Engineer: The target is a bacterial DUF4387 domain-containing protein: MTKVRDVARYVRSKNAGPFWATLEIFCDTKEDYEKIKNSKVTARKIAELYNVDESKVKVFYVDNINVIKFSFPRSIPQGHKYENDMHFGQQYILLAETAL

The starting minibinder is: GESFEDYLKEQLDEESFELVMEFEDNPSLELLKKIKKISISKDIKSYLLLDLAIKILDKIDEYNEVDEEEKEKVKKEIDDLEEIYKEFMELLN

A model of the two together, with the target as the first chain:
């Protein structure tokens, strides 16, 4: 089963200010980028993986550099005492392990 | 070492190493022309391409956050980096 990590060059996650999280998929080639862009990895899948409202997931296709970016609101703001990952730096793993 | 810099030192002669490090730090079409003339591995090419993509994406984020008076400068920086990215993509083929 082909996963995002099998096609992407790099997958990262980070905070976008205190209220938003971002996932980014970097590809070395246009062919690999198109494979992911045309896959089941959509706003709906992101919403399922990260337990967020699909209507609040933003998708950006940065065609010139073969990058797909997802942004969505965080359920717990950065720095809140119950936050386990203040930088959202390890959450990319859920996306990376997702089947295409 | 275990750093990418250490890896480059093991793979490249001193002149090529300095050129690649200069390009990573401050990409330009002029440096890219020189890189096209040296022999670097596909792994080094892929790393440099990823580094360019990250720089471009971060600049696009900056463009969306800066005041209107700064947007033209940031846009120019994005355009310059994207031109370098486009030319570099051809080295992976």
């Amino acid at each position: 089963m082909t996963k995002v990590r099998d096609v992407a060059r790099y997958v990262r996650s980070k905070n976008a200010g205190p209220f938003w999280a971002t996932l980014e998929i970097f590809c070395d080639t246009k062919e690999d980028y198109e494979k992911i862009k045309n896959s089941k990895v959509t706003a709906r899948k992101i919403a399922e993986l990260y337990n967020v409202d699909e209507s609040k997931v933003k998708v950006f296709y940065v065609d010139n550099i073969n990058v797909i970016k997802f942004s969505f609101p965080r359920s717990i703001p950065q720095g809140h005492k119950y936050e386990n990952d203040m930088h959202f730096g390890q959450q990319y793993i859920l996306l990376a392990e997702t089947a295409l | 070492g275990e750093s990418f810099e250490d890896y480059l030192k093991e793979q490249l002669d001193e002149e090529s190493f300095e050129l690649v490090m200069e390009f990573e730090d401050n990409p330009s079409l002029e440096l890219l022309k020189k890189i096209k003339k040296i022999s670097i591995s596909k792994d080094i090419k892929s790393y440099l391409l990823l580094d360019l993509a990250i720089k471009i994406l971060d600049k696009i984020d900056e463009y969306n956050e800066v005041d209107e008076e700064e947007k033209e400068k940031v846009k120019k920086e994005i355009d310059d980096l994207e031109e370098i990215y486009k030319e570099f993509m051809e080295l992976l083929n």

Analyst: The structures and binding changes here are computed rather than measured, reflecting how a prediction model judges each variant's interface.

Engineer: What does I54M+E82R+M89F do to the binder?

Analyst: This candidate ranks far worse than the starting design, which stays the baseline. Binder I54, on helix 4, rests against target Y10 and F26, while E82 and M89 on helix 5 only graze target loops. Disturbing that aromatic patch may be the cost, but the candidate has no reliable pose, and no single replacement can be blamed.

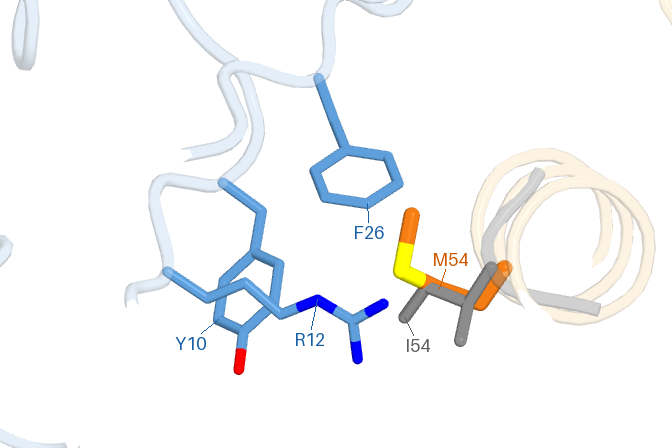
I54M overlaid on the baseline pose near target Y10, R12 and F26, with the old side chain gray, the new one orange and target residues blue. Here and below, any dashes link polar atoms that lie close in one sampled model; the description keeps to bonds found in a majority of the models.

Engineer: How about L49Y+D58E+D61S?

Analyst: It is predicted to bind far worse. On the baseline's helix 4, L49 touches target D28, D58 forms salt bridges with target R12 and K14, and D61 with target K14 and K69. Lengthening one acid and removing the other could disrupt this network, though the new binding geometry is uncertain.

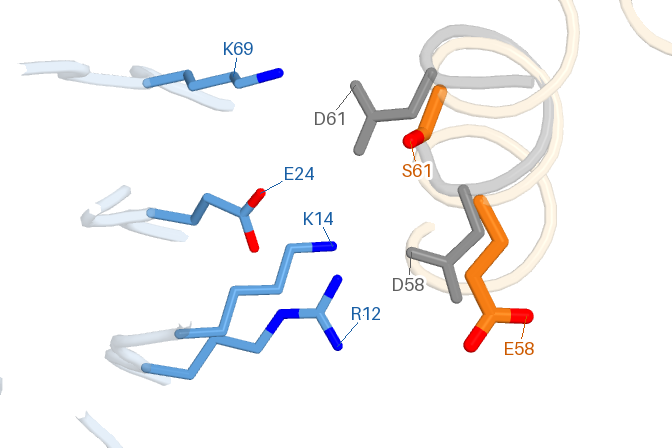
D58E and D61S overlaid on the baseline pose, with target R12, K14, E24 and K69.

Engineer: What happens with I54W+I56V+D58W?

Analyst: That is expected to reduce affinity sharply, and no dependable pose emerges. Tryptophans add bulk where the binder meets target Y10 and F26 and remove the charge facing target R12 and K14. Valine shortens the side chain lying against target I65. Any of these could contribute.

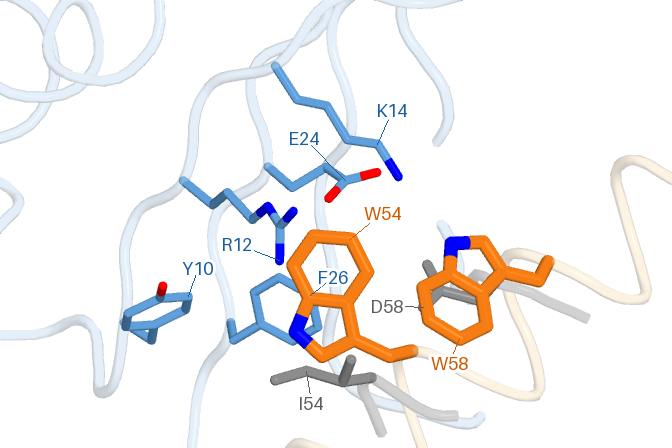
I54W and D58W beside target Y10, R12, K14, E24 and F26.

Engineer: And L57Y alone?

Analyst: It ranks far worse. Binder L57, on helix 4, sits against E24, F26 and V67 on the target's strands. The variant cannot be placed with confidence, but a rigid ring with a polar tip plausibly fits that space poorly.

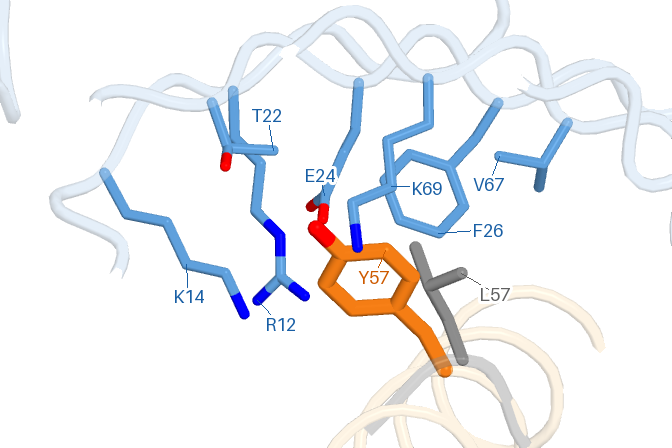
L57Y overlaid on the baseline pose, with target residues including E24, F26, V67 and K69.

Engineer: What does F4M do?

Analyst: It is predicted to be beneficial and becomes the baseline. Position 4 lies on the binder's helix 1, where neither phenylalanine nor methionine makes a lasting contact with the target, so its contacts don't explain the gain.

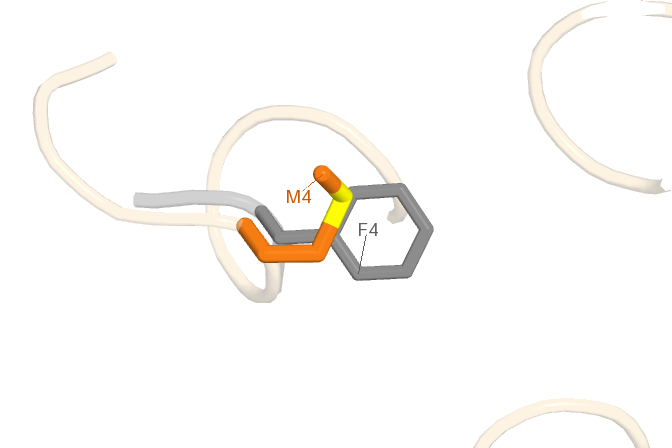
F4M, with no target residue close enough to draw.

Engineer: With M4 in place, how does L50Q+L57I+D58Y fare?

Analyst: It ranks far worse, with no trustworthy pose. Binder L50, on helix 4, covers target R9, Y10 and F26, and glutamine makes that spot polar. Isoleucine changes the shape facing target E24 and F26, and tyrosine gives up the salt bridges of binder D58. Their effects cannot be separated.

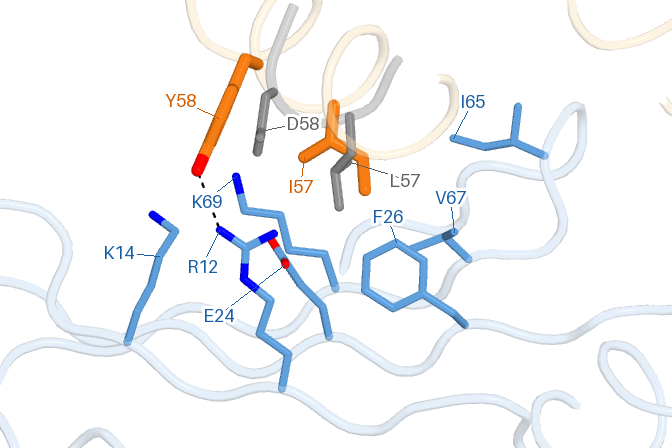
L57I and D58Y with target residues including R12, K14, E24 and F26.

Engineer: What about A53L?

Analyst: The prediction is strongly deleterious. Binder A53, on helix 4, puts its methyl group against target F26. The variant's placement is unresolved, but leucine may be too large to let the helix lie close to that ring.

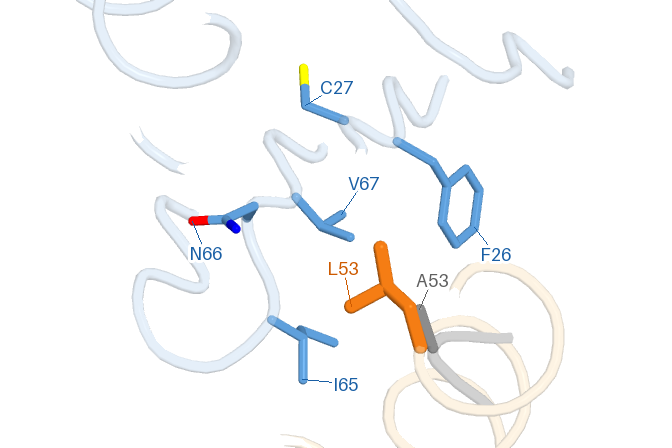
A53L overlaid on the baseline pose near target F26, C27, I65, N66 and V67.

Engineer: How does L57Y do on the baseline carrying M4?

Analyst: Again it is predicted to bind far worse. Here binder L57 contacts target E24 and F26, while the tyrosine variant finds no convincing pose. The same result in both backgrounds suggests that tyrosine itself is a poor fit.

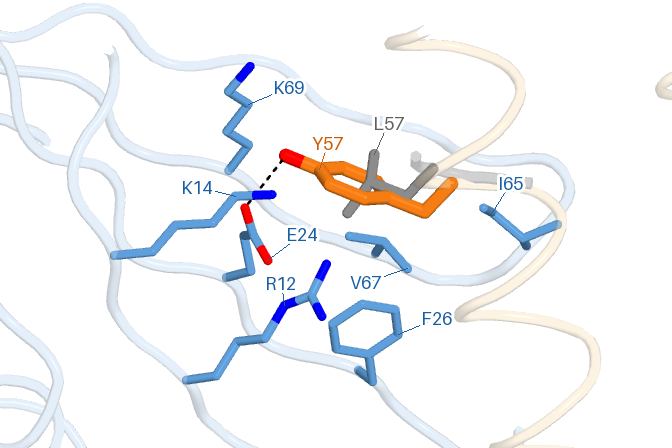
L57Y among target R12, K14, E24, F26, I65, V67 and K69.

Engineer: And L92Q?

Analyst: It is predicted to be neutral, so the baseline stays. Binder L92, on helix 5, only brushes target D28, and glutamine keeps no regular contact. Binder Y85 also stops touching target N64. Both contacts appear dispensable.

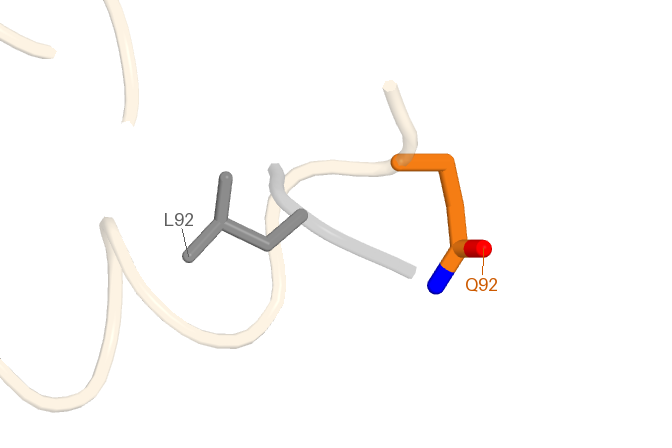
L92Q with the earlier binder overlaid on the new pose and no target residue close enough to draw.

Engineer: What comes of A53V?

Analyst: That candidate ranks far worse and has no reliable pose. Valine is smaller than leucine, but still bulkier than the alanine against target F26, and less suited to a helix. Together, the two replacements suggest very little spare room.

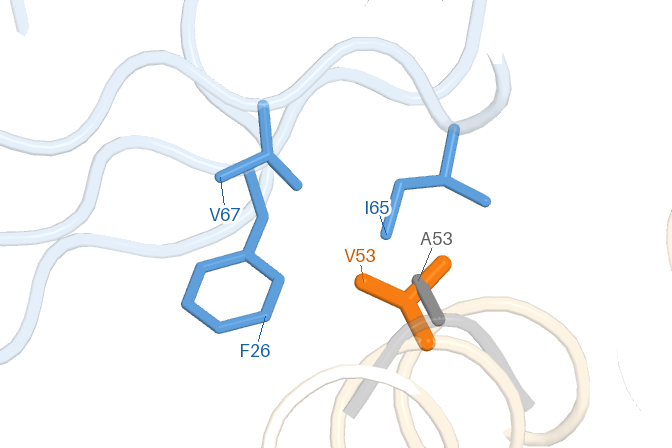
A53V beside target F26, I65 and V67.

Engineer: How does I54E compare?

Analyst: Affinity is expected to fall steeply. Isoleucine offers a nonpolar surface to target Y10 and F26. The new contacts are uncertain, but burying a carboxylate against those rings would probably cost it its surrounding water for little return.

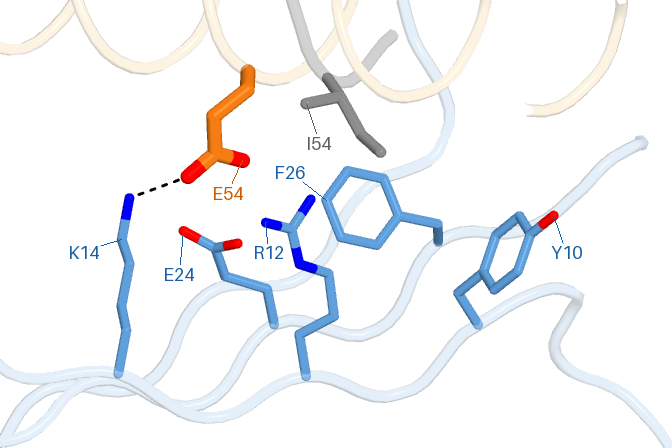
I54E with target Y10, R12, K14, E24 and F26.

Engineer: What about L49Y+L50F+M89D?

Analyst: It is predicted to be strongly deleterious, with no settled pose. Larger rings replace the leucines facing target D28 and target R9, Y10 and F26. Binder M89 skims target D28, T29, K30 and N66, so aspartate there could meet a like charge. Crowding and repulsion are both possible, but neither is isolated.

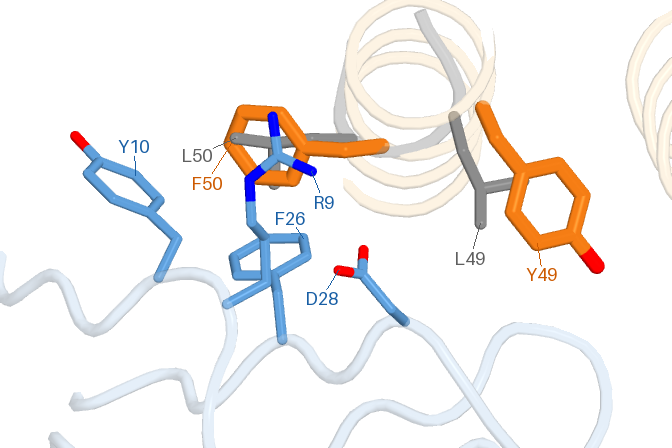
L50F and L49Y near target R9, Y10, F26 and D28.

Engineer: And K55Y?

Analyst: It ranks about the same and is not kept. Although position 55 is on the binder's helix 4, neither side chain consistently reaches the target. Elsewhere, binder E82 gains packing and a hydrogen bond with target N64, and binder M89 settles against target D28, without a predicted benefit.

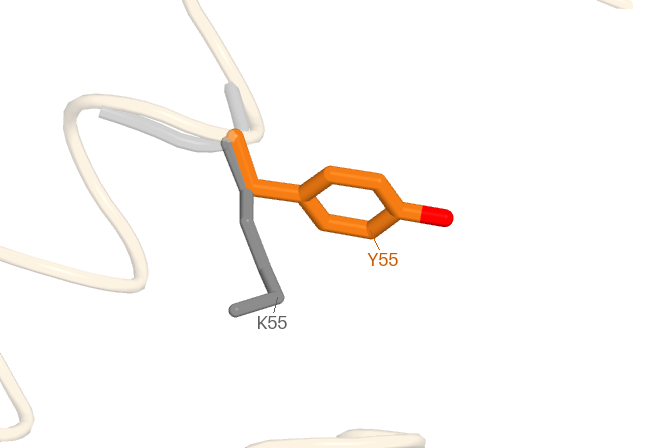
K55Y, with no target residue near enough to show.

Engineer: What is the effect of I56M?

Analyst: The candidate is predicted to bind worse. Both side chains reach from helix 4 to target I65, so branched isoleucine may simply fit it better. Binder Y85 loses its contact with target N64, but that also happens with the neutral L92Q, making it a weak explanation.

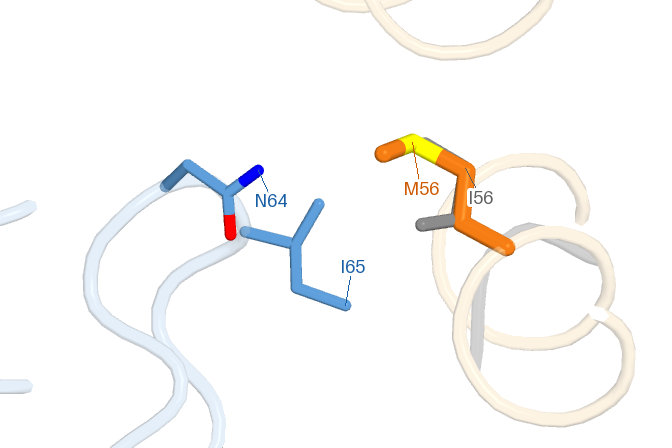
I56M beside target N64 and I65.

Engineer: How does D58E do by itself?

Analyst: It ranks worse. Glutamate keeps the charge yet loses the salt bridges to target R12 and K14, and binder I54 comes away from target Y10. New contacts from binder L57 to target I65 and binder M89 to target D28 apparently don't compensate. Side-chain length seems to matter here, beyond charge alone.

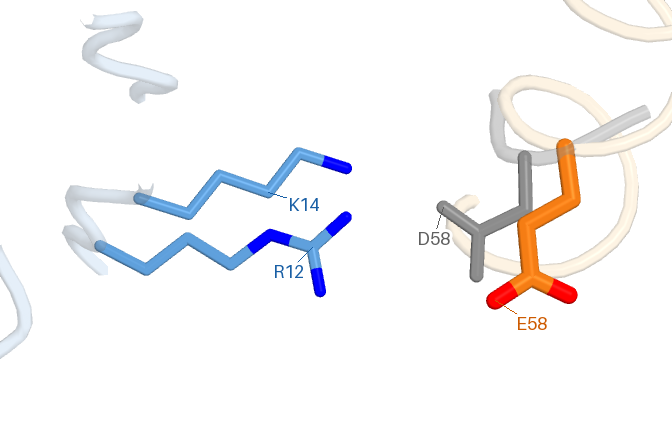
D58E with target R12 and K14.

Engineer: What about D61P?

Analyst: It is expected to reduce affinity greatly. Aspartate bridges to target K14 and K69, despite the like charge of target E24 nearby, whereas proline holds no stable contact. Proline also lacks a backbone amide hydrogen and may distort helix 4, so charge loss need not be the only cause.

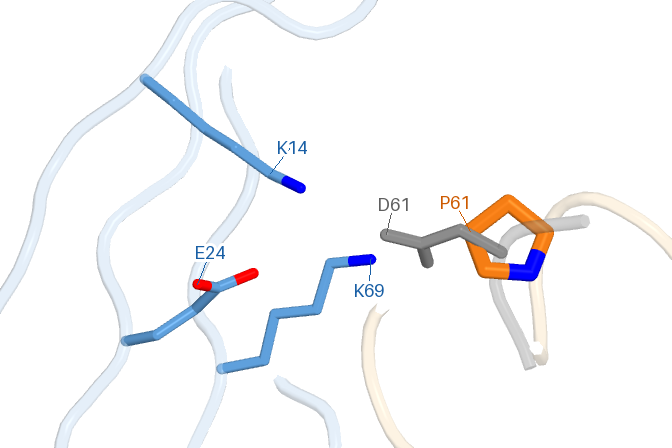
D61P near target K14, E24 and K69.

Engineer: And L57M?

Analyst: This one ranks far better and becomes the baseline. Methionine keeps leucine's contacts with target E24 and F26 and also reaches target V62, I65, V67 and K69. Its flexible, unbranched chain probably follows a space that rigid tyrosine cannot. Binder E82 also gains a hydrogen bond to target N64, while binder Y85 loses its contact there.

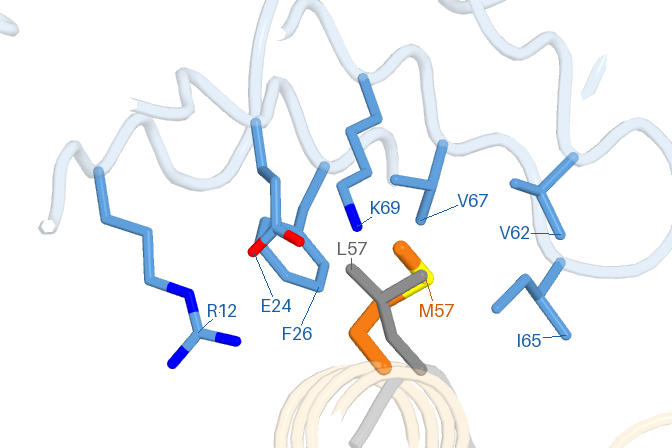
L57M among target R12, E24, F26, V62, I65, V67 and K69.

Engineer: With M4 and M57 in place, what does S3E+S46K+E70D do?

Analyst: It is expected to enhance affinity, and all three replacements carry forward. On the binder's helix 4, S46 hydrogen-bonds to target R9 and D28, whereas K46 lies against D28. The opposite charges may help, although no salt bridge is modelled. Binder positions 3 and 70, on helices 1 and 5, have no persistent target contact before or after. The gain cannot be assigned to one replacement.

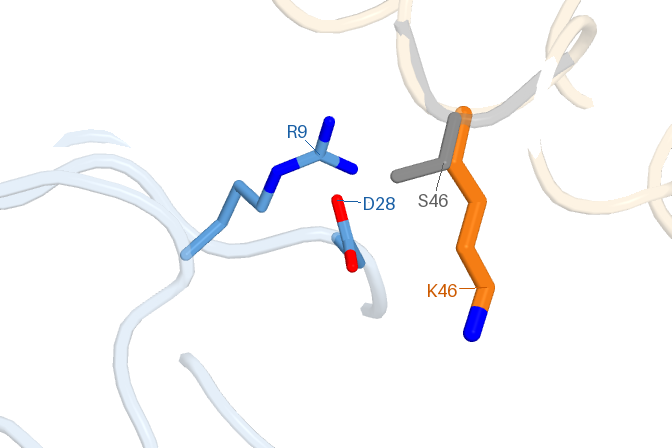
S46K beside target R9 and D28.

Engineer: Which design ranks best overall?

Analyst: The one carrying S3E+F4M+S46K+L57M+E70D, which has a confidently modelled interface and is predicted to bind far better than the start: GEEMEDYLKEQLDEESFELVMEFEDNPSLELLKKIKKISISKDIKKYLLLDLAIKIMDKIDEYNEVDEEDKEKVKKEIDDLEEIYKEFMELLN

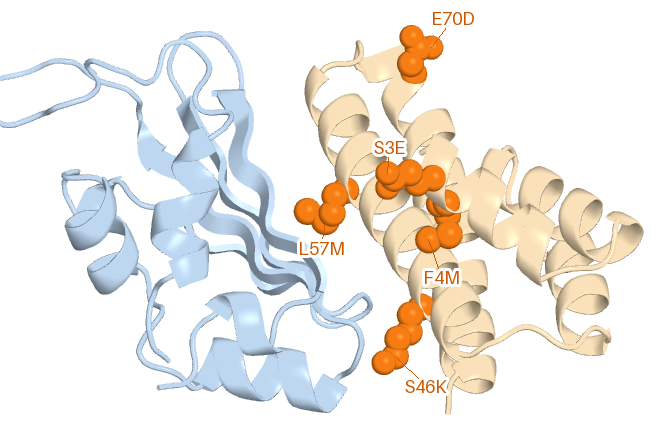
The whole final complex, with the target pale blue, the binder pale orange and side chains that differ from the start as orange spheres.

Engineer: So what does this target want from a binder?

Analyst: The predictions favor a closely fitted nonpolar face on helix 4. Binder L50 and I54 cover target Y10 and F26, a small A53 sits against F26, and I56 meets target I65. Flexible methionine at binder position 57 gives the largest predicted gain, reaching across to target V62 and V67.

Beside that face, they favor aspartates at binder positions 58 and 61 for target R12, K14 and K69. At the edges, the best design sets K46 against target D28, while on helix 5 its E82 hydrogen-bonds to target N64 and its Y85 to the backbone of target I65.

On the binder, single replacements argue against extra bulk at 53, an acid at 54, methionine at 56, tyrosine at 57, a longer acid at 58 and proline at 61.